User: The target is acyl carrier protein from Micromonospora, and the sequence given may be only one domain of it. The binder is a nanobody. Residues in both are numbered sequentially along the chain shown.

Target sequence: MSESSSQPEAVTVDQVAAEIVSPVLGVPSVAPDEDFFDHDATSLHLVRMAADAYQRYGVELPLPELFDEPTARGLCRLIREELGAAAGTP

Starting binder sequence: QVQLQESGGGLVQPGGSLRLSCIASGRTSSIEAVGWFRQVPGKERTFVSGISWSGGITYYVNSVKGRFTISRDRAKNTVYLQMNSLKPEDTAVYYCAADVEGEGDDYWGQGTQVTVSS

Folding the sequences together gives this model.
């Protein structure tokens, strides 16, 4: 398991885009608000993004919310929210 | 360079159970996630359930939560979909798909028919 950052504010949209979204979609880069499905993403790609987020940050994302905002910004927001919830809950 | 083969489909009465299998071959070490999709004639293929290869994180669409269970056996390169409490609405061709490292497109099996009918 990765020992990468666990602080919500240390996670940036650019980091999430470069480290999770672009590699999963097989593209060189994505803009923060670029809809994953405009890059021919499948639902399985979103499952993989959630798995990568778990591996990197130790968070279990609410996948339905990612489907509602399928962008690097949305993914970053969900990661930050889960990191904040985990830090506040034993 | 990944090949997927589904099996386990068939005809079952409402309330019954089936277990689907998806066997992967080829460059299976590159697989990052596997999922099940289903398709009825004339409609788009829709996602049913997925599992990450590392970590075992699972996802289910709401219509199958509590009834279907996805699992994998990494030693056999096989993913299973246990389908319980089947309904006529579950009737479809079921496909497995694999997402592999470094590739944007998924690999797909040829599908297995599931029919839930009285």
């Amino acid at each position: 398991m990765s020992e990468s950052s666990s602080q919500p504010e240390a996670v940036t949209v650019d980091q999430v885009a470069a480290e999770i979204v672009s590699p999963v979609l097989g593209v060189p880069s994505v803009a923060p608000d670029e809809d994953f499905f405009d890059h021919d993403a499948t639902s399985l790609h979103l499952v993989r993004m959630a798995a990568d987020a778990y591996q990197r940050y130790g968070v279990e994302l609410p996948l339905p919310e990612l489907f509602d905002e399928p962008t690097a910004r949305g993914l970053c927001r969900l990661i930050r929210e889960e990191l904040g919830a985990a830090a506040g809950t034993p | 360079q990944v090949q997927l083969q589904e099996s386990g489909g068939g005809l079952v009465q409402p309330g019954g159970s089936l277990r689907l299998s998806c066997i992967a071959s080829g460059r299976t070490s590159s697989i990052e996630a596997v999922g099940w999709f289903r398709q009825v004639p004339g409609k788009e293929r829709t996602f049913v359930s997925g599992i990450s290869w590392s970590g075992g994180i699972t996802y289910y669409v709401n219509s199958v939560k509590g009834r279907f269970t996805i699992s994998r056996d990494r030693a056999k390169n096989t993913v299973y979909l246990q389908m319980n409490s089947l309904k006529p609405e579950d009737t479809a061709v079921y496909y497995c798909a694999a997402d592999v490292e470094g590739e944007g497109d998924d690999y797909w099996g040829q599908g297995t028919q599931v029919t839930v009918s009285s």

The structures and the effects of every edit come from a prediction model, not from measurements, and real binding may differ. The first step takes alanine 97 to serine in the binder's third binding loop, CDR3. What happens?

Advisor: Predicted binding stays about the same, so the starting sequence remains the working design. The model doesn't settle on a reliable placement for the binder with either residue, so there are no dependable contacts to compare. The edit itself is mild: serine is nearly as small as alanine and adds one hydroxyl group.

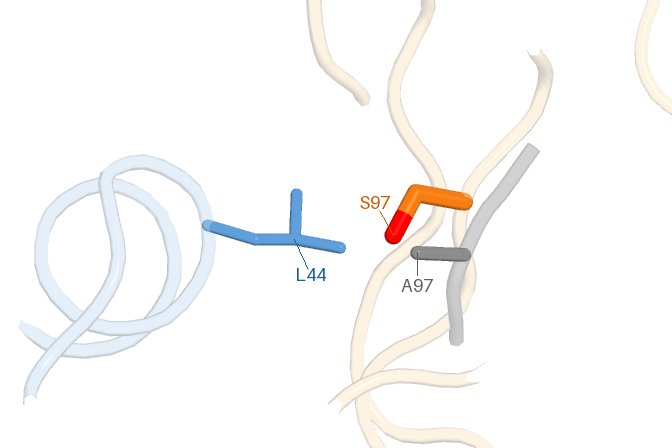
Alanine 97 to serine, with the old side chain in gray, the new one in orange and the target's Leu44 in blue. The close-ups each come from a single predicted structure, whose polar contacts are dashed; the description keeps to bonds found in a majority of the models.

User: From the same design, isoleucine 57 to methionine, in CDR2?

Advisor: There is no real change in predicted binding, and the working design stays as it was. Again neither version is placed reliably. Both side chains are nonpolar and of similar bulk, so a small effect is plausible, though the contacts can't confirm that reason.

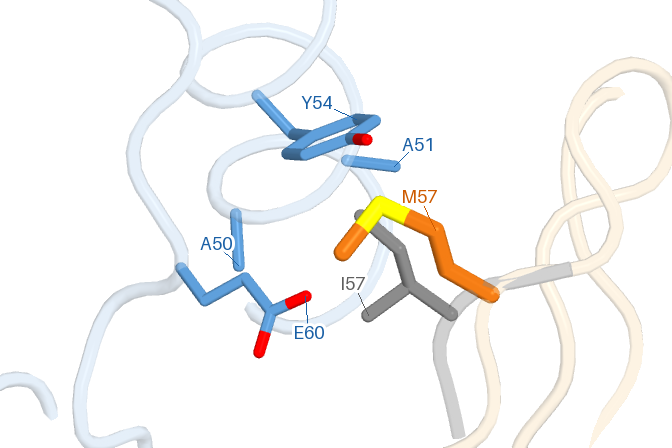
Isoleucine 57 to methionine in the binder, near the target's Ala50, Ala51, Tyr54 and Glu60.

User: Now glycine 104 to lysine, back in CDR3. That puts a long, positively charged side chain where there was none.

Advisor: Even so, predicted binding is about level with the working design, and the edit isn't carried forward. Without a trustworthy placement before or after, it can't be said whether the new charge finds a partner on the target.

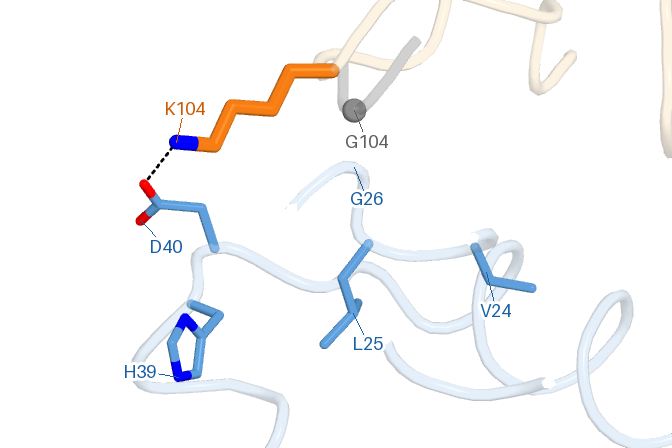
Glycine 104 to lysine in the binder, with the target's Val24, Leu25, Gly26, His39 and Asp40.

User: What about CDR1, with alanine 33 to glutamine?

Advisor: Predicted binding is weaker, so alanine 33 stays. The placement is unreliable on both sides of the edit, which leaves only a tentative reason: glutamine is much larger than alanine and polar, and this position may have little room for it.

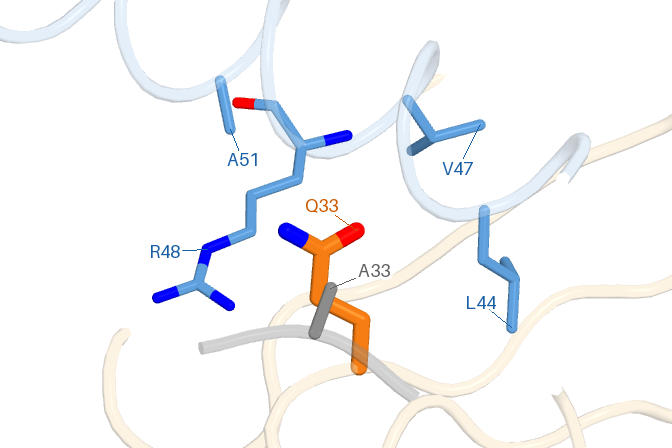
Alanine 33 to glutamine in the binder, beside the target's Leu44, Val47, Arg48 and Ala51.

User: And two positions along, glycine 35 to phenylalanine?

Advisor: This one also gives weaker predicted binding, and the working design is unchanged. Glycine has no side chain, while phenylalanine brings a bulky aromatic ring. Crowding is a reasonable guess, but no more than that, because neither pose is dependable.

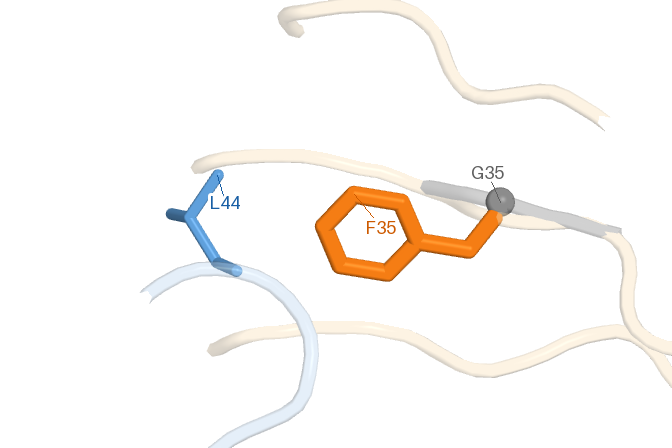
Glycine 35 to phenylalanine, with the old binder laid onto the new pose and the target's Leu44 shown.

User: The next step makes two edits together: tyrosine 59 to phenylalanine in CDR2, and glycine 104 to lysine in CDR3.

Advisor: Predicted binding is stronger, and the pair becomes the working design. The binder now has a confident placement. In it, Phe59 lies against the target's Val47, Ala50, Ala51 and Leu63, all nonpolar. Lys104 makes only light contact with the target's Leu25, His39, Asp40, Thr42 and His45.

User: Which of the two deserves the credit?

Advisor: That isn't settled. Lysine 104 alone made no real difference to the starting design, which points toward phenylalanine 59 or the combination, but phenylalanine 59 is not tried alone. Losing tyrosine's hydroxyl would plausibly suit such a greasy surface.

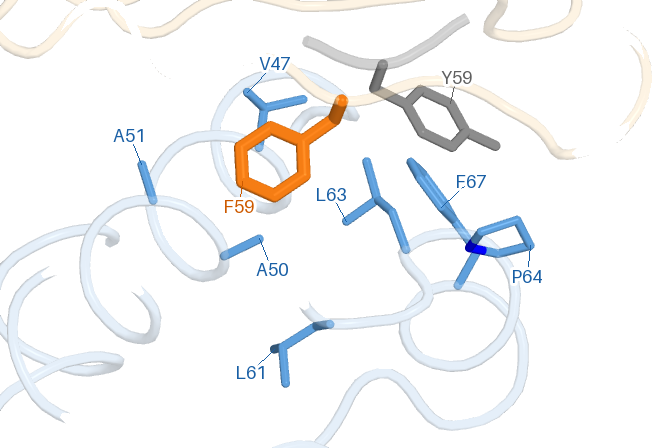
Tyrosine 59 to phenylalanine in the binder, surrounded by the target's Val47, Ala50, Ala51, Leu61, Leu63, Pro64 and Phe67.

User: On this new working design, alanine 33 to histidine?

Advisor: Predicted binding is weaker, and alanine is kept. Ala33 lightly touches the target's Leu44, Val47 and Arg48. With histidine the model loses its confident placement, so no new contacts can be read. Histidine, like glutamine earlier, is larger and more polar than alanine, and either property may be what this close spot resists.

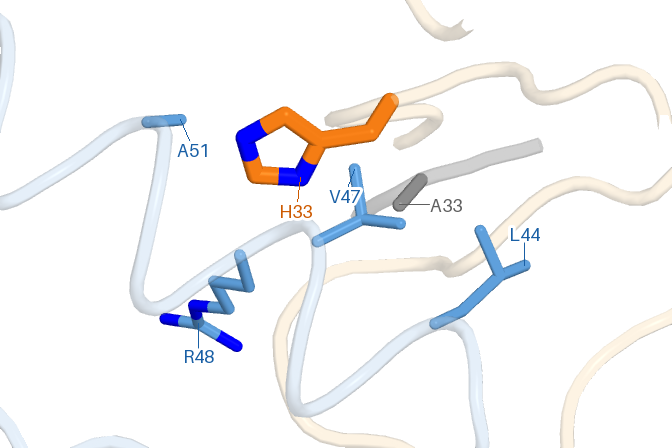
Alanine 33 to histidine in the binder, near the target's Leu44, Val47, Arg48 and Ala51.

User: Then isoleucine 57 to leucine, in CDR2?

Advisor: Predicted binding hardly moves, and isoleucine stays in the working design. Ile57 rests against the target's Tyr54. Leucine keeps that contact and adds the target's Ala51, but the neighboring Phe59 gives up its own contact with Ala51. One nonpolar contact seems to be traded for another, which would fit the flat result.

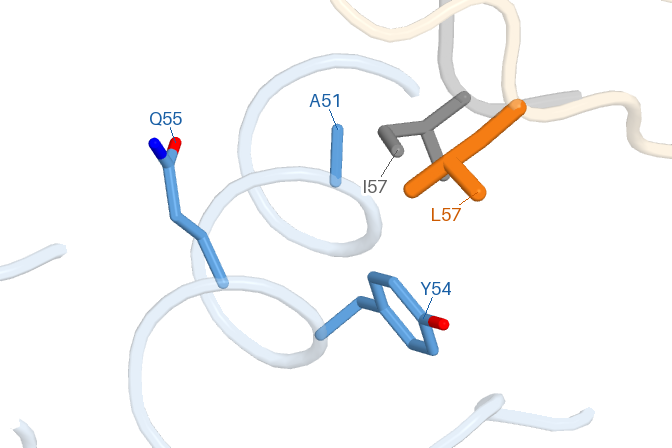
Isoleucine 57 to leucine in the binder, with the target's Ala51, Tyr54 and Gln55.

User: Another paired step, both in CDR2: glycine 50 to tyrosine and phenylalanine 59 to serine.

Advisor: Predicted binding is much weaker, and neither edit is kept. Beforehand, Gly50 has no lasting contact with the target, while Phe59 covers Val47, Ala50, Ala51 and Leu63. Afterward there is no dependable pose. Serine is small and polar, so it can't offer that nonpolar surface a comparable match. The added bulk of tyrosine 50 could also do harm, and this step can't separate the two.

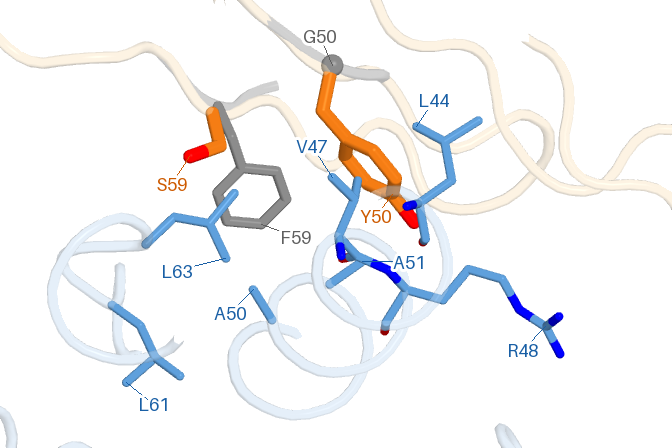
Glycine 50 to tyrosine and phenylalanine 59 to serine, laid onto the earlier design's pose, with the target's Leu44, Val47, Arg48, Ala50, Ala51, Leu61 and Leu63.

User: What does glycine 55 to lysine do, also in CDR2?

Advisor: Predicted binding is about the same, so the working design keeps glycine. The contacts do change: Gly55 only grazes the target's Gln55, whereas Lys55 sits firmly against it and forms a salt bridge with the target's Asp52. Opposite charges explain the new pairing, but not why it brings no predicted gain. An added contact is not always an added benefit.

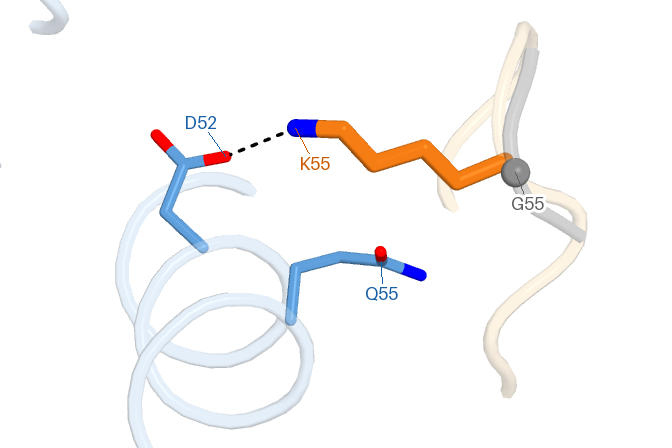
Glycine 55 to lysine in the binder, reaching the target's Asp52 and Gln55.

User: In CDR3, aspartate 106 to methionine?

Advisor: That makes predicted binding weaker, and aspartate stays. Asp106 hydrogen-bonds to the target's Thr42 and also touches Leu44. The methionine version has no reliable placement. Methionine is nonpolar and uncharged, so it is poorly suited to replace aspartate's polar contact with a threonine, which is the likely reason for the loss.

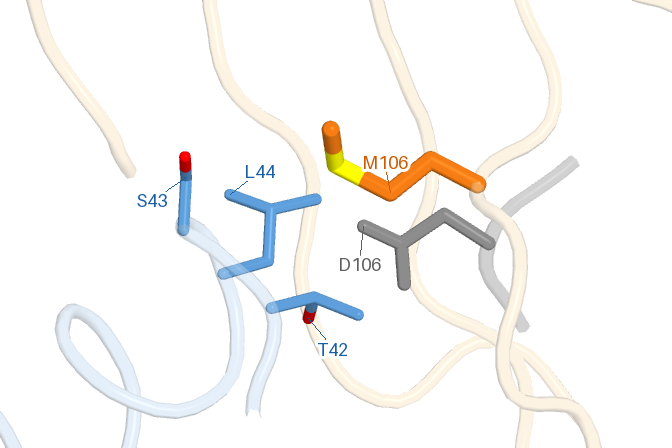
Aspartate 106 to methionine in the binder, by the target's Thr42, Ser43 and Leu44.

User: Two edits again: glycine 35 to arginine in CDR1 and phenylalanine 59 to isoleucine in CDR2.

Advisor: Predicted binding is much weaker, and the working design keeps both original residues. Gly35 makes slight contact with the target's Leu44, and Phe59 covers Val47, Ala50, Ala51 and Leu63. The confident pose disappears with the pair in place. Isoleucine is still nonpolar but lacks the aromatic ring, while arginine puts a long charged chain where there was none. Either could be responsible, and this step alone doesn't say which.

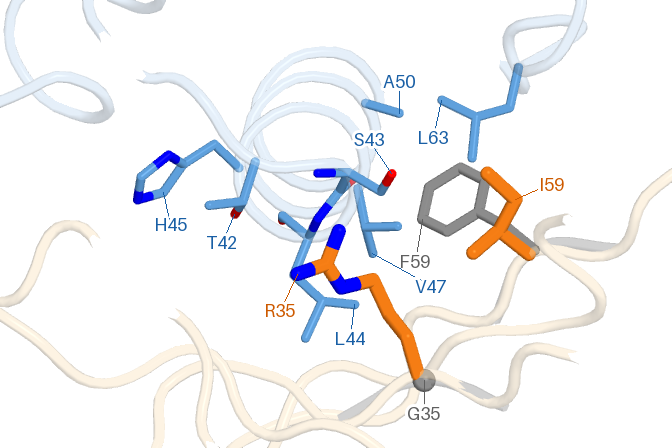
Glycine 35 to arginine and phenylalanine 59 to isoleucine, laid onto the earlier design's pose, with the target's Thr42, Ser43, Leu44, His45, Val47, Ala50 and Leu63.

User: Next, serine 52 to asparagine in CDR2?

Advisor: Predicted binding is essentially unchanged, and serine remains. Ser52 only brushes the target's Ala51, and the longer asparagine makes a fuller contact with the same residue. Ala51 offers just a small nonpolar side chain, so asparagine's polar end probably gains little there.

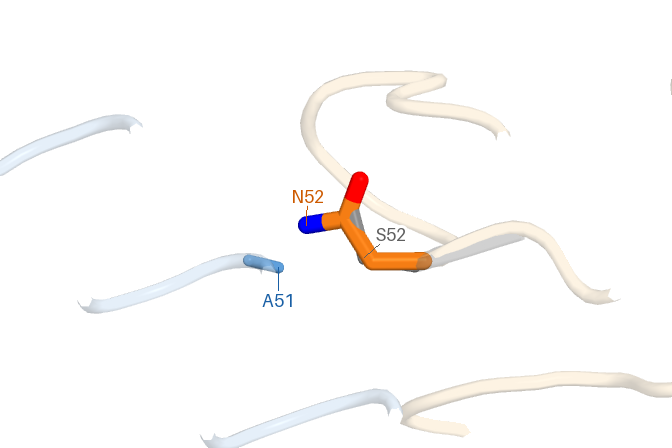
Serine 52 to asparagine in the binder, facing the target's Ala51.

User: And the same serine 52 to aspartate instead?

Advisor: Here predicted binding is stronger, and aspartate 52 joins the working design. Its listed contact is the same as asparagine's, a closer fit against the target's Ala51, so contact alone doesn't explain the gain. The two side chains are nearly the same size, and the clearest difference is aspartate's negative charge. That charge may help, but no charged partner on the target shows up for it.

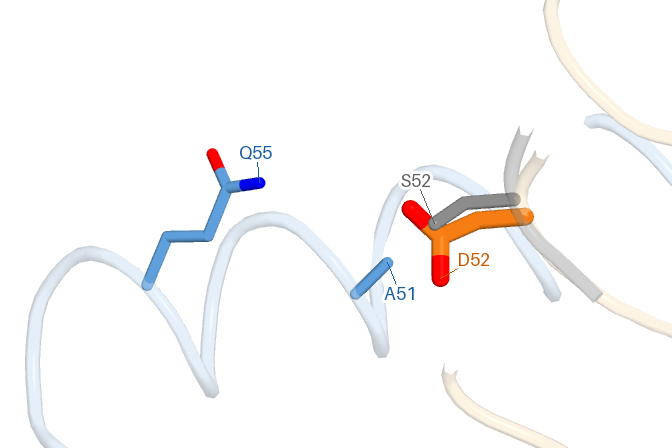
Serine 52 to aspartate in the binder, with the target's Ala51 and Gln55.

User: With aspartate 52 in place, a pair in CDR3: alanine 98 to glycine and aspartate 99 to threonine.

Advisor: Predicted binding is much weaker, and both edits are dropped. Ala98 has only slight contact with the target's Leu44. Asp99 does far more: it lies against Leu44, hydrogen-bonds to His45 and forms a salt bridge with Arg48. Threonine has no charge, so it cannot keep that salt bridge, a likely cause of much of the loss. Still, the edits come together, and glycine 98 may contribute.

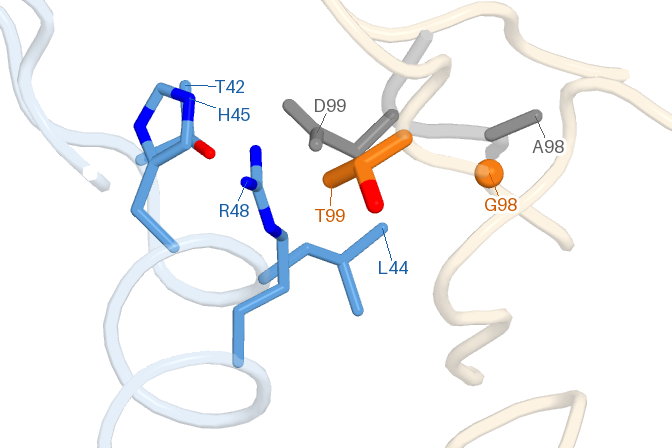
Alanine 98 to glycine and aspartate 99 to threonine in the binder, near the target's Thr42, Leu44, His45 and Arg48.

User: Glycine 35 to asparagine, by itself?

Advisor: Predicted binding is again much weaker, and glycine stays. Gly35 just touches the target's Leu44, and the asparagine version has no dependable pose. Phenylalanine, arginine and asparagine differ in chemistry, but all are much bigger than glycine, so lack of space is the simplest inference. This result also shows that an edit at position 35 alone can bring a large predicted loss, so the earlier pairing with isoleucine 59 says little about isoleucine itself.

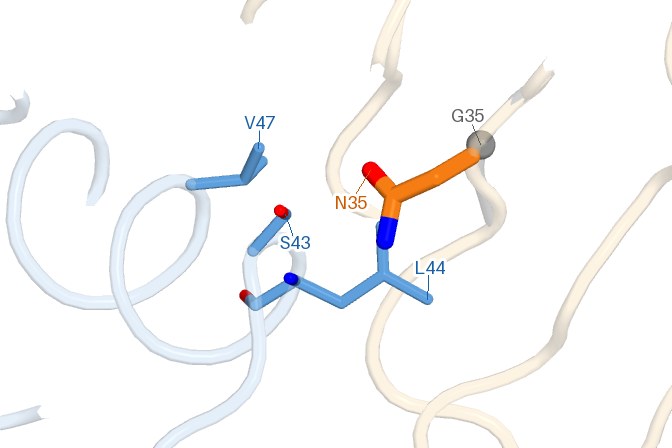
Glycine 35 to asparagine, laid onto the earlier design's pose, with the target's Ser43, Leu44 and Val47.

User: What about threonine 58 to alanine, in CDR2?

Advisor: Predicted binding is much stronger, and alanine 58 enters the working design. The contacts offer little explanation: Thr58 has no steady contact with the target, and Ala58 gains only a faint one with Glu60. Alanine is smaller and lacks threonine's hydroxyl, which might ease the fit of the loop, but nothing in the contacts shows this directly.

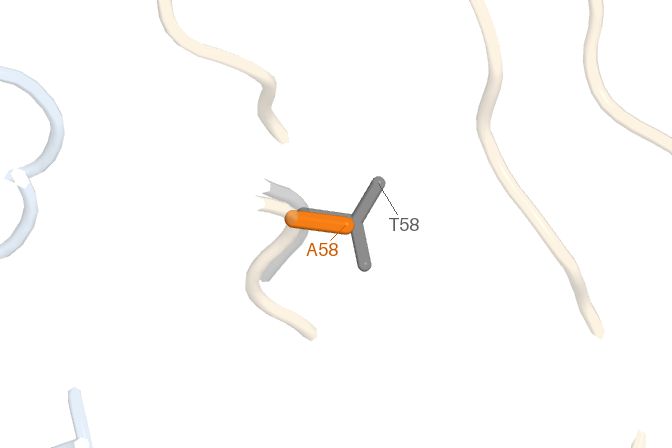
Threonine 58 to alanine in the binder, where no target residue is close enough to be drawn.

User: Where does that leave the design overall?

Advisor: The working design after that step is the best of all those tried, with much stronger predicted binding than the starting design and a confident predicted interface. It carries four edits: serine 52 to aspartate, threonine 58 to alanine, tyrosine 59 to phenylalanine and glycine 104 to lysine.

Final binder sequence: QVQLQESGGGLVQPGGSLRLSCIASGRTSSIEAVGWFRQVPGKERTFVSGIDWSGGIAFYVNSVKGRFTISRDRAKNTVYLQMNSLKPEDTAVYYCAADVEGEKDDYWGQGTQVTVSS

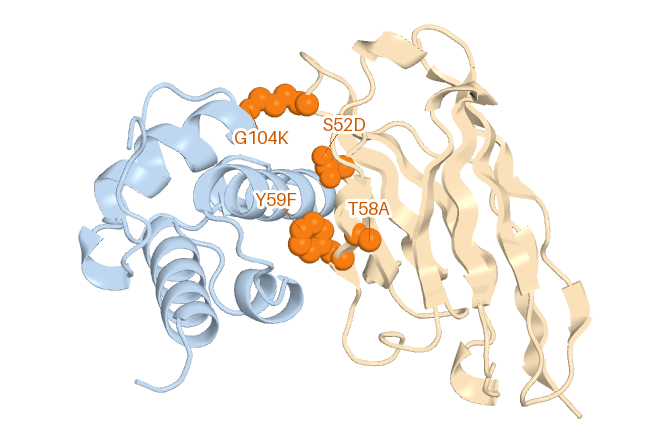
The whole final complex, with the target in pale blue, the binder in pale orange and the side chains that differ from the start as orange spheres.

User: So what does this target want from a binder?

Advisor: The predictions favor a nonpolar center with acidic side chains around it. At the center, Phe59 covers the target's Val47, Ala50, Ala51 and Leu63. A large aromatic side chain without a hydroxyl looks best there, though every edit at that position came paired with another. The framework residues Phe37 and Phe47 extend the greasy contact, reaching Ser43 and Leu44, and Ser43, Val47, Leu63 and Phe67, respectively. Neither was varied. Position 57, against Tyr54, appears to need only a nonpolar side chain, since isoleucine, leucine and methionine score alike in the predictions.

In CDR3, the predictions favor an acid at position 99, facing His45 and Arg48, and another at 106, beside Thr42. The case for 106 rests on a single edit made alone; the one for 99 on a paired edit. Aspartate also does better than serine or asparagine at position 52, for reasons the contacts leave open.

Close to the target in CDR1, small is favored: alanine at 33 and glycine at 35. Every larger residue tried at either position came with weaker predicted binding, so bulk there is the clearest thing to avoid. Polar or undersized replacements for Phe59 also look risky, as does removing the acid at 99.

Finally, contact counts are an imperfect guide. Lysine 55 gains a salt bridge with no predicted benefit, while alanine 58 brings a large predicted gain with hardly any contact. Positions at the edge of the interface are therefore worth testing too, with the result judged by the whole predicted complex and not by one new bond.